The target is a bacterial MBL fold metallo-hydrolase.

Target sequence: MLNGLRPTRGEPLPFADTIHMRSFTLANGFVVYAAPGAEGAAAPAQYLNHWHEAGFGTGFADAPLHIHADDAKWVERPVTTFSGRQTVDDDFELIPIPGHTPGATAFLWNGYLFTGDSIILDGDEWRAAVLGDSDRAAYIDSLELLKTVEFDVLVPWASSADGPWHSDAADRVARLDAIIERLRRGEDR

Starting minibinder sequence: MLTEKEKEEVMELIAEHVEIFREKHPGASDADVYIVGMDLSHSVKKPDPKKAIREKIEEVKKV

Folding the sequences together gives this model.
């Protein structure tokens, strides 16, 4: 199921010690996400889902750091930017999913969908994270787009400390519809 | 651009707010608390992040 992923758990944030954030080293050598204190070895690239990952005592791999152009201005270190849906090396797809932040981007690789904070795990539940400056309408459109993406496993940045860090996606359309309905009702999760 | 000390001070203020939020909202899940804290982290984009968070702390005390 999780072939090709090696998780590195970050140090807890002071305000969120019951939530774990992780970075992942993929079998292709890429690192996905960054997390507090999660220093890494040399890698060909590190990809961030969104700008929050680059704060709060973040550890980084020794690698070029990639982020969507619309989040780049909040990252206080050199970045390589991307902006459109595209595939890197024929197998690592960048799928912009604006909403949580303007540059939020999912990554699809080997049946894993890395959603950052656009979908988090609250125990075994898939939840959104709508913030005060999030774009709710864009968030909903992005979740509708994700219903068209085939993937086997959800791998968010943040998950409950007492729950799994990944989730089987067999019922992905129903789970995404549930989030979309809550967001349309004005809920933030 | 915040110094490392200023970033630490911002994190402590966020944690203080979250503590009060939990007290005021005992039914909030750990994900709810995480979202509140992450939302406050956007205060780093404001001219005076610590003042912005201190004002939020006073607001949550009133609720």
């Amino acid at each position: 199921m999780l072939n090709g992923l090696r998780p590195t758990r970050g140090e807890p944030l002071p305000f969120a010690d019951t939530i774990h954030m992780r970075s992942f080293t993929l079998a292709n050598g890429f690192v996905v996400y960054a997390a507090p204190g999660a220093e890494g070895a040399a890698a060909p690239a590190q990809y961030l889902n969104h700008w929050h990952e680059a704060g709060f005592g973040t550890g980084f791999a020794d690698a070029p750091l990639h982020i969507h152009a619309d989040d780049a201005k909040w990252v206080e270190r050199p970045v390589t930017t991307f902006s459109g849906r595209q595939t890197v090396d024929d197998d690592f797809e960048l799928i912009p999913i604006p909403g949580h932040t303007p540059g939020a981007t999912a990554f699809l690789w080997n049946g894993y969908l890395f959603t950052g904070d656009s979908i988090i795990l609250d125990g075994d539940e898939w939840r959104a994270a709508v913030l005060g400056d999030s774009d709710r309408a864009a968030y909903i459109d992005s979740l509708e787009l994700l219903k068209t993406v085939e993937f086997d496993v959800l791998v968010p940045w943040a998950s409950s400390a007492d729950g799994p860090w990944h989730s089987d996606a067999a019922d992905r359309v129903a789970r995404l519809d549930a989030i979309i309905e809550r967001l349309r009702r004005g809920e933030d999760r | 651009m915040l110094t490392e000390k200023e970033k630490e001070e911002v994190m402590e203020l966020i944690a203080e707010h979250v503590e009060i939020f939990r007290e005021k909202h005992p039914g909030a899940s750990d994900a709810d608390v995480y979202i509140v804290g992450m939302d406050l982290s956007h205060s780093v984009k404001k001219p005076d992040p610590k003042k912005a968070i201190r004002e939020k702390i006073e607001e949550v005390k009133k609720v």

Every structure and effect on binding described here was computed, not measured in an experiment.

## Mutant 1: R22L/D32W

With R22L/D32W, predicted binding was far weaker than for the starting design. Binder Arg22 had only grazed target Thr18, while binder Asp32 had formed a salt bridge with target Arg189. Trading that charge pair for a bulky ring may have hurt, but the mutant could not be placed reliably on the target, and neither substitution was tested alone.

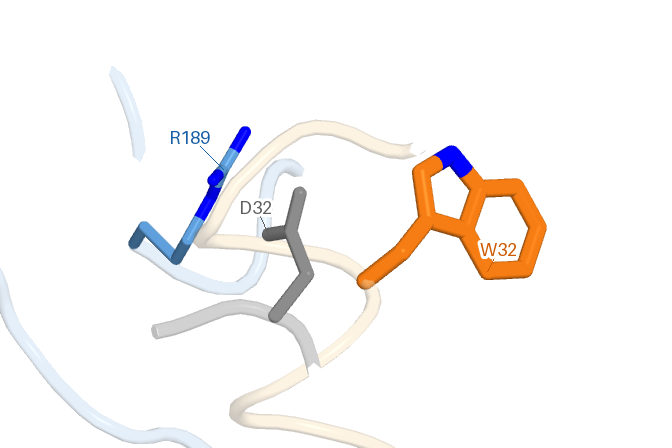
D32W laid onto the earlier design's pose, with the old side chain in gray, the new one in orange and target Arg189 in blue. The close-ups each come from a single predicted structure, whose polar contacts are dashed; the text counts only contacts that most of the models share.

## Mutant 2: S29A

The S29A mutant was expected to be a weaker binder than the starting design. In the loop before the binder's second helix, serine and alanine alike made only marginal contact with target Asp122, so the contacts did not explain the loss.

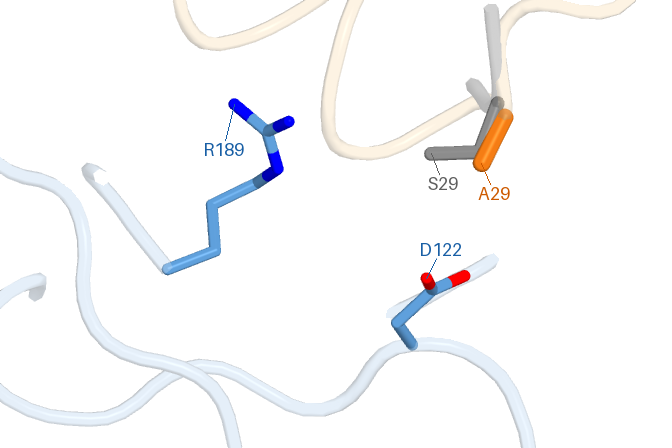
S29A with target Asp122 and Arg189.

## Mutant 3: Y34R

Y34R, in the second helix, weakened predicted binding. Binder Tyr34 had rested against target Ile19, Asp117 and Ala158, hydrogen bonding to Asp117. Arginine made a salt bridge to that aspartate, bonded to the Ala158 backbone and lay against target Leu13, Ile19 and Ile120, while the binder's first helix lost some packing. A flexible, charged chain apparently suited this largely nonpolar site less well than the ring.

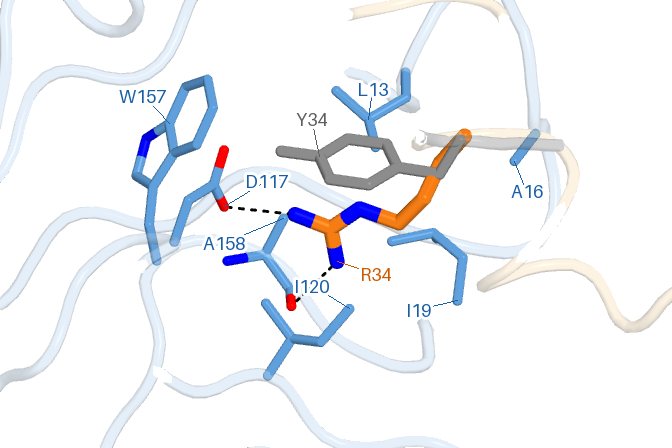
Y34R among target residues including Leu13, Ile19, Asp117, Ile120 and Ala158.

## Mutant 4: A52I

A52I strengthened predicted binding, and this mutant became the current lead. Neither residue at this position in the binder's third helix made a steady target contact. Elsewhere, binder Arg22 gained a hydrogen bond to target Thr18, and binder Tyr34 met target Ala16. The benefit was presumably indirect, perhaps through firmer packing of the binder's own helices.

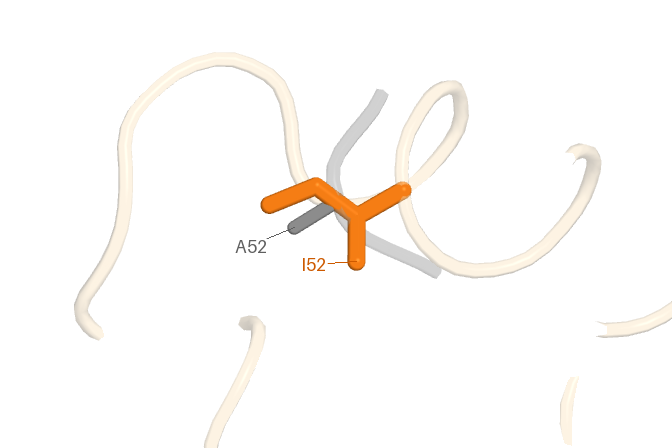
A52I, with no target residue near enough to be drawn.

## Mutant 5: Y34H

Predicted binding was weaker with Y34H than for the current lead. Histidine still touched target Ile19 and Ala158 but lost target Ala16 and Asp117, including the hydrogen bond to the latter. The smaller ring probably could not supply tyrosine's packing and polar contact at once.

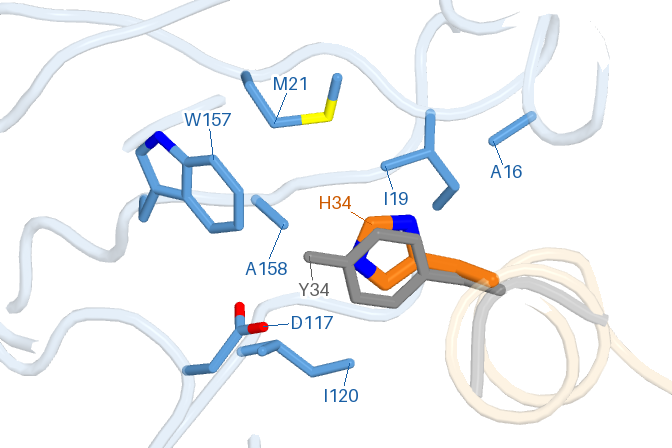
Y34H with nearby target residues, including Ala16, Ile19, Asp117 and Ala158.

## Mutant 6: K7G

K7G, in the first helix, gave weaker predicted binding. Binder Lys7 had lain against target Phe56 and paired with target Glu76, whereas glycine held no steady contact. Other contacts shifted in both directions, but the missing salt bridge and glycine's poor helix propensity were plausible causes.

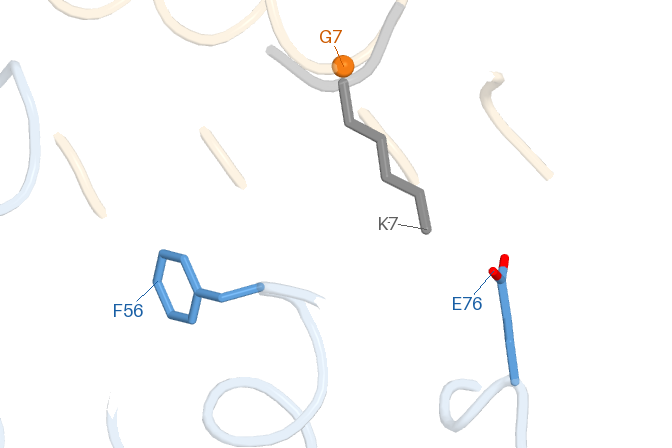
K7G beside target Phe56 and Glu76.

## Mutant 7: H42S

The H42S mutant was expected to be a stronger binder and became the current lead, retaining A52I. In the second helix, binder His42 had contacted target Trp51, His52, Leu131 and Asp133, with hydrogen bonds to His52 and Asp133. Serine kept only the Trp51 contact. However, binder Met38 now reached target Trp157, and binder Lys46 formed a salt bridge with target Asp133. The smaller side chain may have let its neighbors settle more favorably.

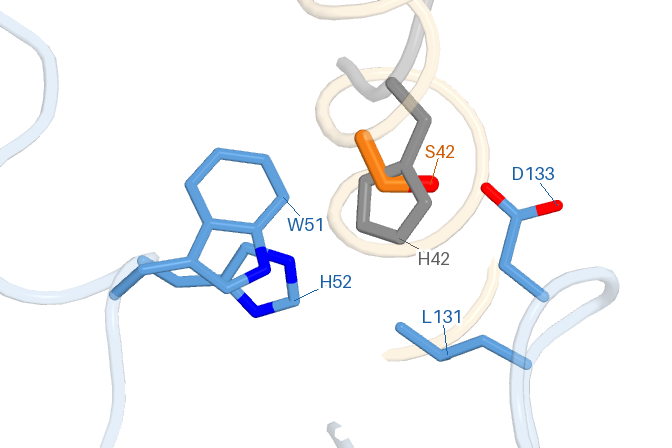
H42S with target Trp51, His52, Leu131 and Asp133.

## Mutant 8: Y34F/M38H

Y34F/M38H made predicted binding much weaker. Binder Phe34 kept most of tyrosine's packing but lacked the hydroxyl that had bonded to target Asp117. Binder His38 hydrogen bonded to target His52 and Asp117 but gave up methionine's contact with target Phe15. The new bonds apparently did not compensate, although the loss could not be assigned to either substitution.

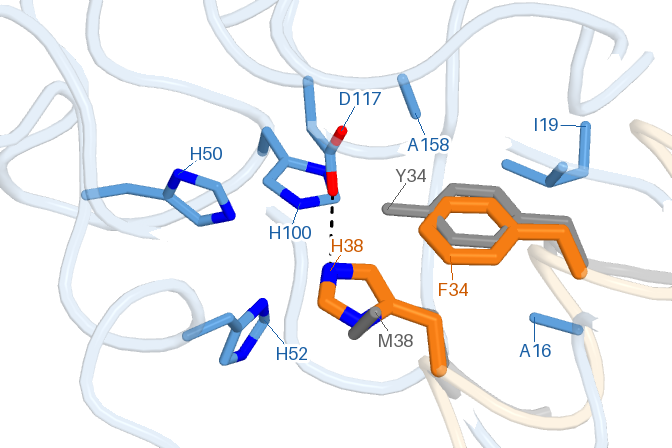
Y34F/M38H amid target residues including Ile19, His52, Asp117 and Ala158.

## Mutant 9: S41Y/K45Y

Predicted binding grew stronger with S41Y/K45Y, and both substitutions joined the current lead. Binder Ser41 had scarcely reached target Phe56, whereas tyrosine covered target His52, Gly55 and Phe56 and bonded to the Gly55 backbone. In the following loop, binder Tyr45 preserved lysine's contacts with target Trp51 and Trp74, including a bond to the Trp74 backbone, and replaced a salt bridge to target Glu76 with packing. Broad rings probably suited this aromatic patch, though their separate contributions were unknown.

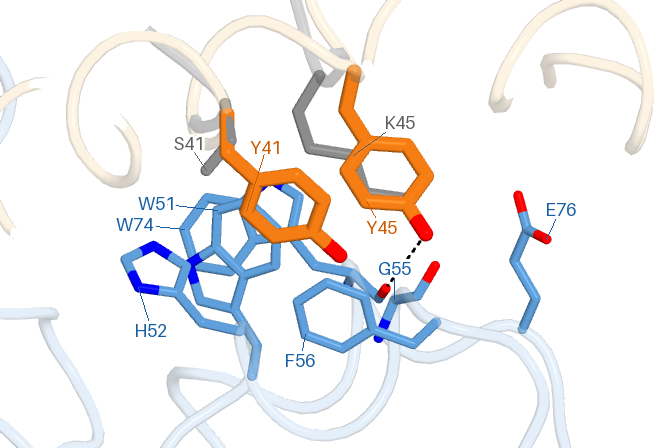
S41Y/K45Y with target Trp51, His52, Gly55, Phe56, Trp74 and Glu76.

## Mutant 10: M1K

M1K left predicted binding about the same and was not kept. At the binder's N-terminus, both side chains leaned on target Glu76, and the added charge produced no salt bridge.

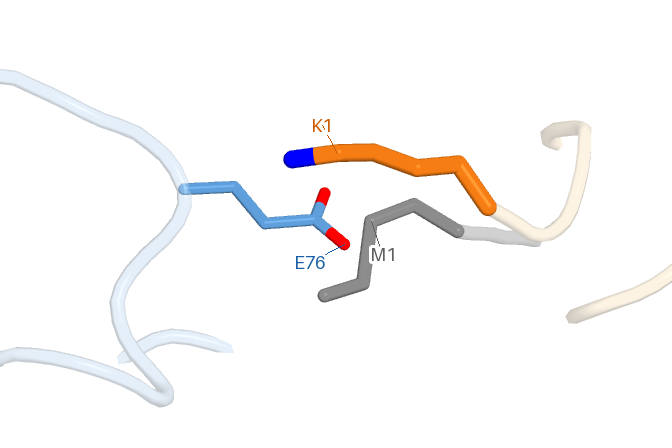
M1K next to target Glu76.

## Mutant 11: K7R

With K7R, the design was expected to be a far weaker binder. Arginine bonded to the backbone of target Gly55 instead of pairing with target Glu76. Binder Ser42 gained hydrogen bonds, but binder Met38, Val44 and Tyr45 lost contact with target Trp157, Trp51 and Trp74, respectively. Positive charge alone seemed insufficient, and the larger group may have shifted the binder away from these tryptophans.

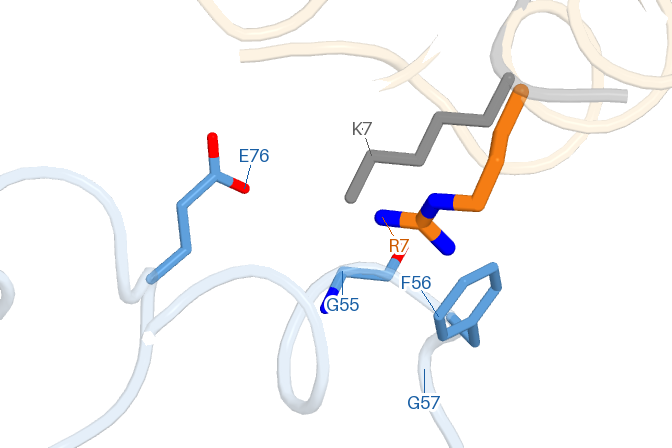
K7R with target Gly55, Phe56, Gly57 and Glu76.

## Mutant 12: I14L/R22F

The first-helix pair I14L/R22F greatly weakened predicted binding. Binder Leu14 met target Phe15 as isoleucine had, and binder Phe22 lost arginine's faint contacts with target Asp17 and Thr18. Among other shifts, binder Ala15 and Met38 parted from target Phe15 and Trp157, respectively. These modest changes did not clearly explain so large a loss or single out either substitution.

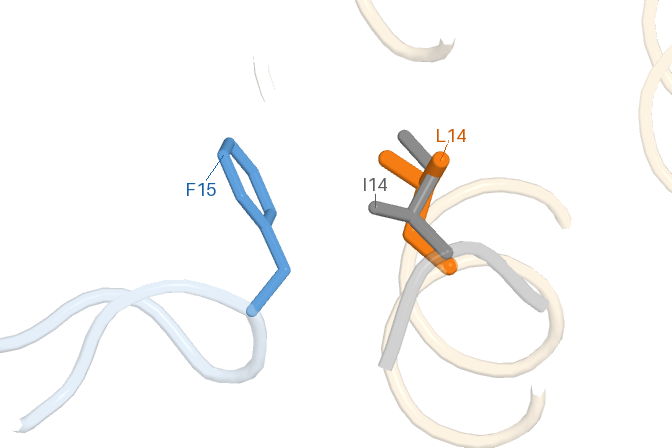
I14L beside target Phe15.

## Mutant 13: K7P/Y45D

For K7P/Y45D, predicted binding was weaker. Proline removed the salt bridge to target Glu76 and may have distorted the first helix. Binder Asp45 still touched and hydrogen bonded to target Trp74, but it lost target Trp51 and Glu76 and brought a negative charge near target Asp133. Either substitution could have been responsible.

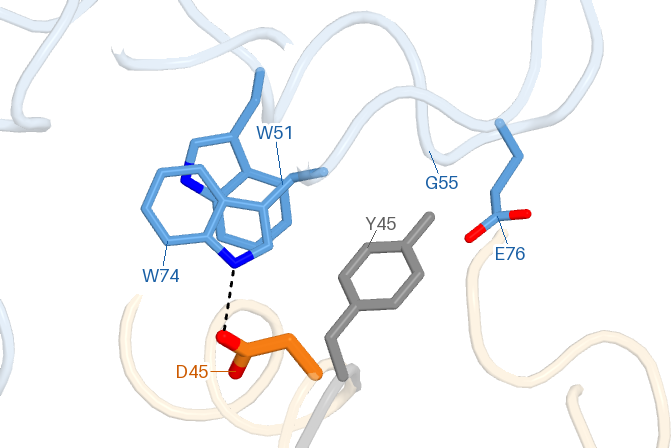
Y45D with target Trp51, Gly55, Trp74 and Glu76.

## Mutant 14: A31V

The A31V mutant was expected to be a weaker binder. Early in the second helix, binder Ala31 had sat against target Asp122, and valine added contact with target Ile120. Amid other rearrangements, binder Ala15 lost target Phe15 and binder Met38 lost target Trp157. The branched side chain may have been too bulky for this close approach.

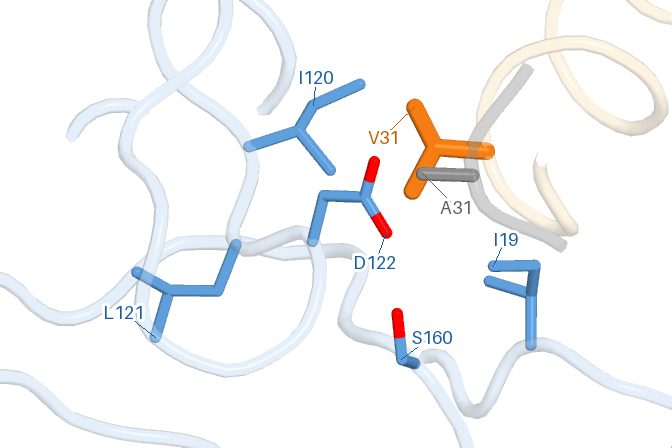
A31V near target residues including Ile120 and Asp122.

## Mutant 15: M38R

M38R produced stronger predicted binding and was added to the current lead. From the middle of the second helix, arginine retained methionine's packing with target His52 and Trp157, let go of target Phe15 and formed a salt bridge with target Asp117. Binder Tyr41 also gained target Trp51 and moved its backbone hydrogen bond from target Gly55 to Phe56. A long chain with a positive tip probably suited an acid flanked by aromatic rings.

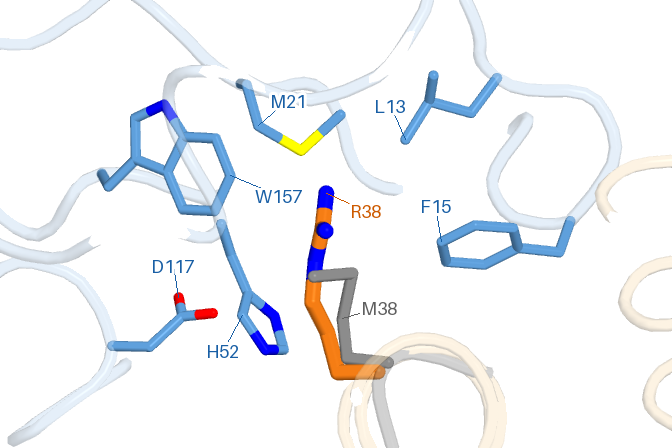
M38R among target residues including Phe15, His52, Asp117 and Trp157.

## Mutant 16: I35V

Predicted binding was essentially unchanged by I35V, so the current lead kept isoleucine. The shorter side chain in the second helix still met target Ala129 but no longer reached target Ile120, suggesting that the latter contact contributed little.

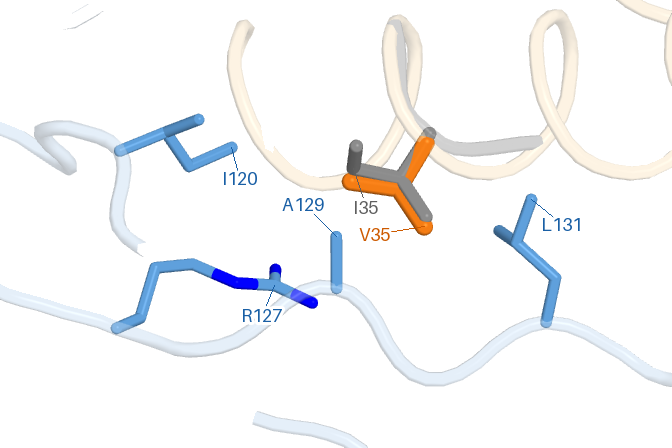
I35V with target Ile120, Arg127, Ala129 and Leu131.

## Mutant 17: V44I

The V44I mutant was expected to bind about as strongly as the current lead and was not adopted. At the end of the second helix, valine had touched target Trp51 and Phe56, while isoleucine touched only Trp51. Binder Met11 gained target Leu13, but binder Glu4 approached the like charge of target Glu76, so small effects may have canceled.

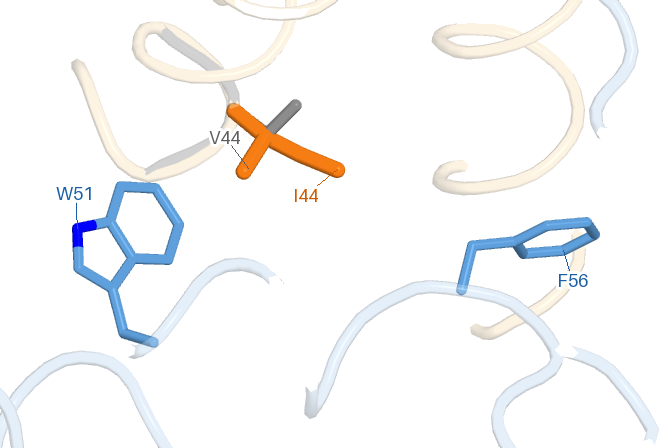
V44I beside target Trp51 and Phe56.

## Mutant 18: Y34H

Y34H, now alongside binder Arg38, again weakened predicted binding. This time histidine did hydrogen bond to target Asp117, but it lost tyrosine's packing against target Ile19, Met21, Asp117 and Ala158. Taken with mutant 5, this suggested that the site favored a residue able to provide both.

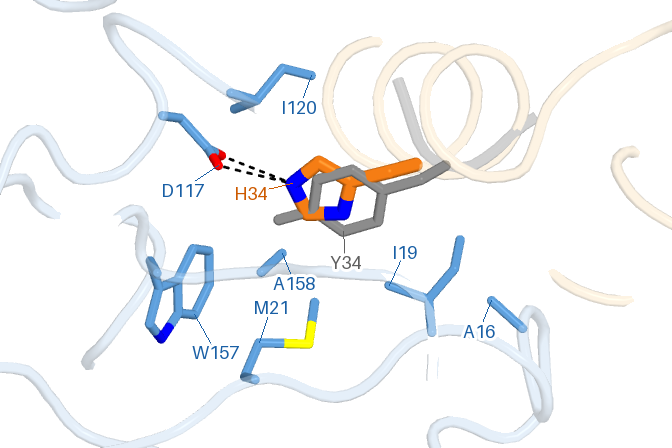
Y34H with surrounding target residues, including Ile19, Met21, Asp117 and Ala158.

## The final design

The best design overall was mutant 15, carrying M38R/S41Y/H42S/K45Y/A52I. Its predicted binding was far stronger than that of the starting design, and its interface was modeled with confidence.

Final sequence: MLTEKEKEEVMELIAEHVEIFREKHPGASDADVYIVGRDLYSSVYKPDPKKIIREKIEEVKKV

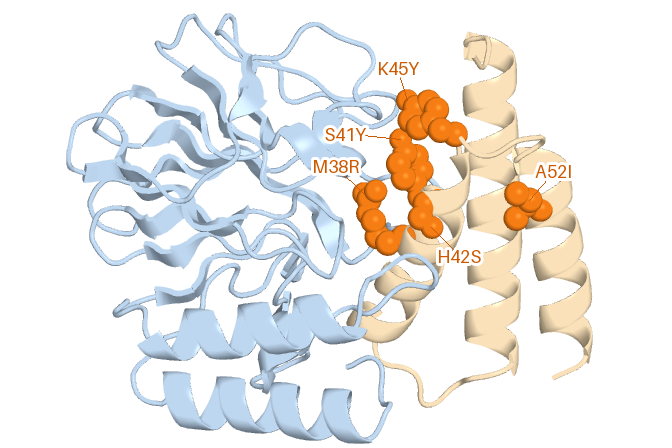
The whole final complex, with the target in pale blue, the binder in pale orange and the side chains that differ from the start as orange spheres.

## What the target wants from a binder

The predictions favored an interface centered on the binder's second helix. There, binder Tyr34 and Arg38 both engaged target Asp117, each combining a polar tip with packing against neighboring residues. Tyrosines at binder positions 41 and 45, tested as a pair, suited the aromatic patch of target Trp51, His52, Phe56 and Trp74. Small residues were preferred at binder positions 31 (alanine) and 42 (serine), while positions 35 and 44 accepted either valine or isoleucine.

On the first helix, the predictions favored binder Lys7 paired with target Glu76. Nonpolar binder Met11, Ile14, Ala15 and Val18 covered target Phe15, although none was varied alone. Away from the interface, isoleucine was preferred to alanine at binder position 52.

The predictions argued against replacing binder Tyr34 or Lys7, even with related side chains, against enlarging binder Ala31 to valine, and against removing the hydroxyl of binder Ser29. R22L/D32W, Y34F/M38H, I14L/R22F and K7P/Y45D were also disfavored, but that evidence applied only to the pairs.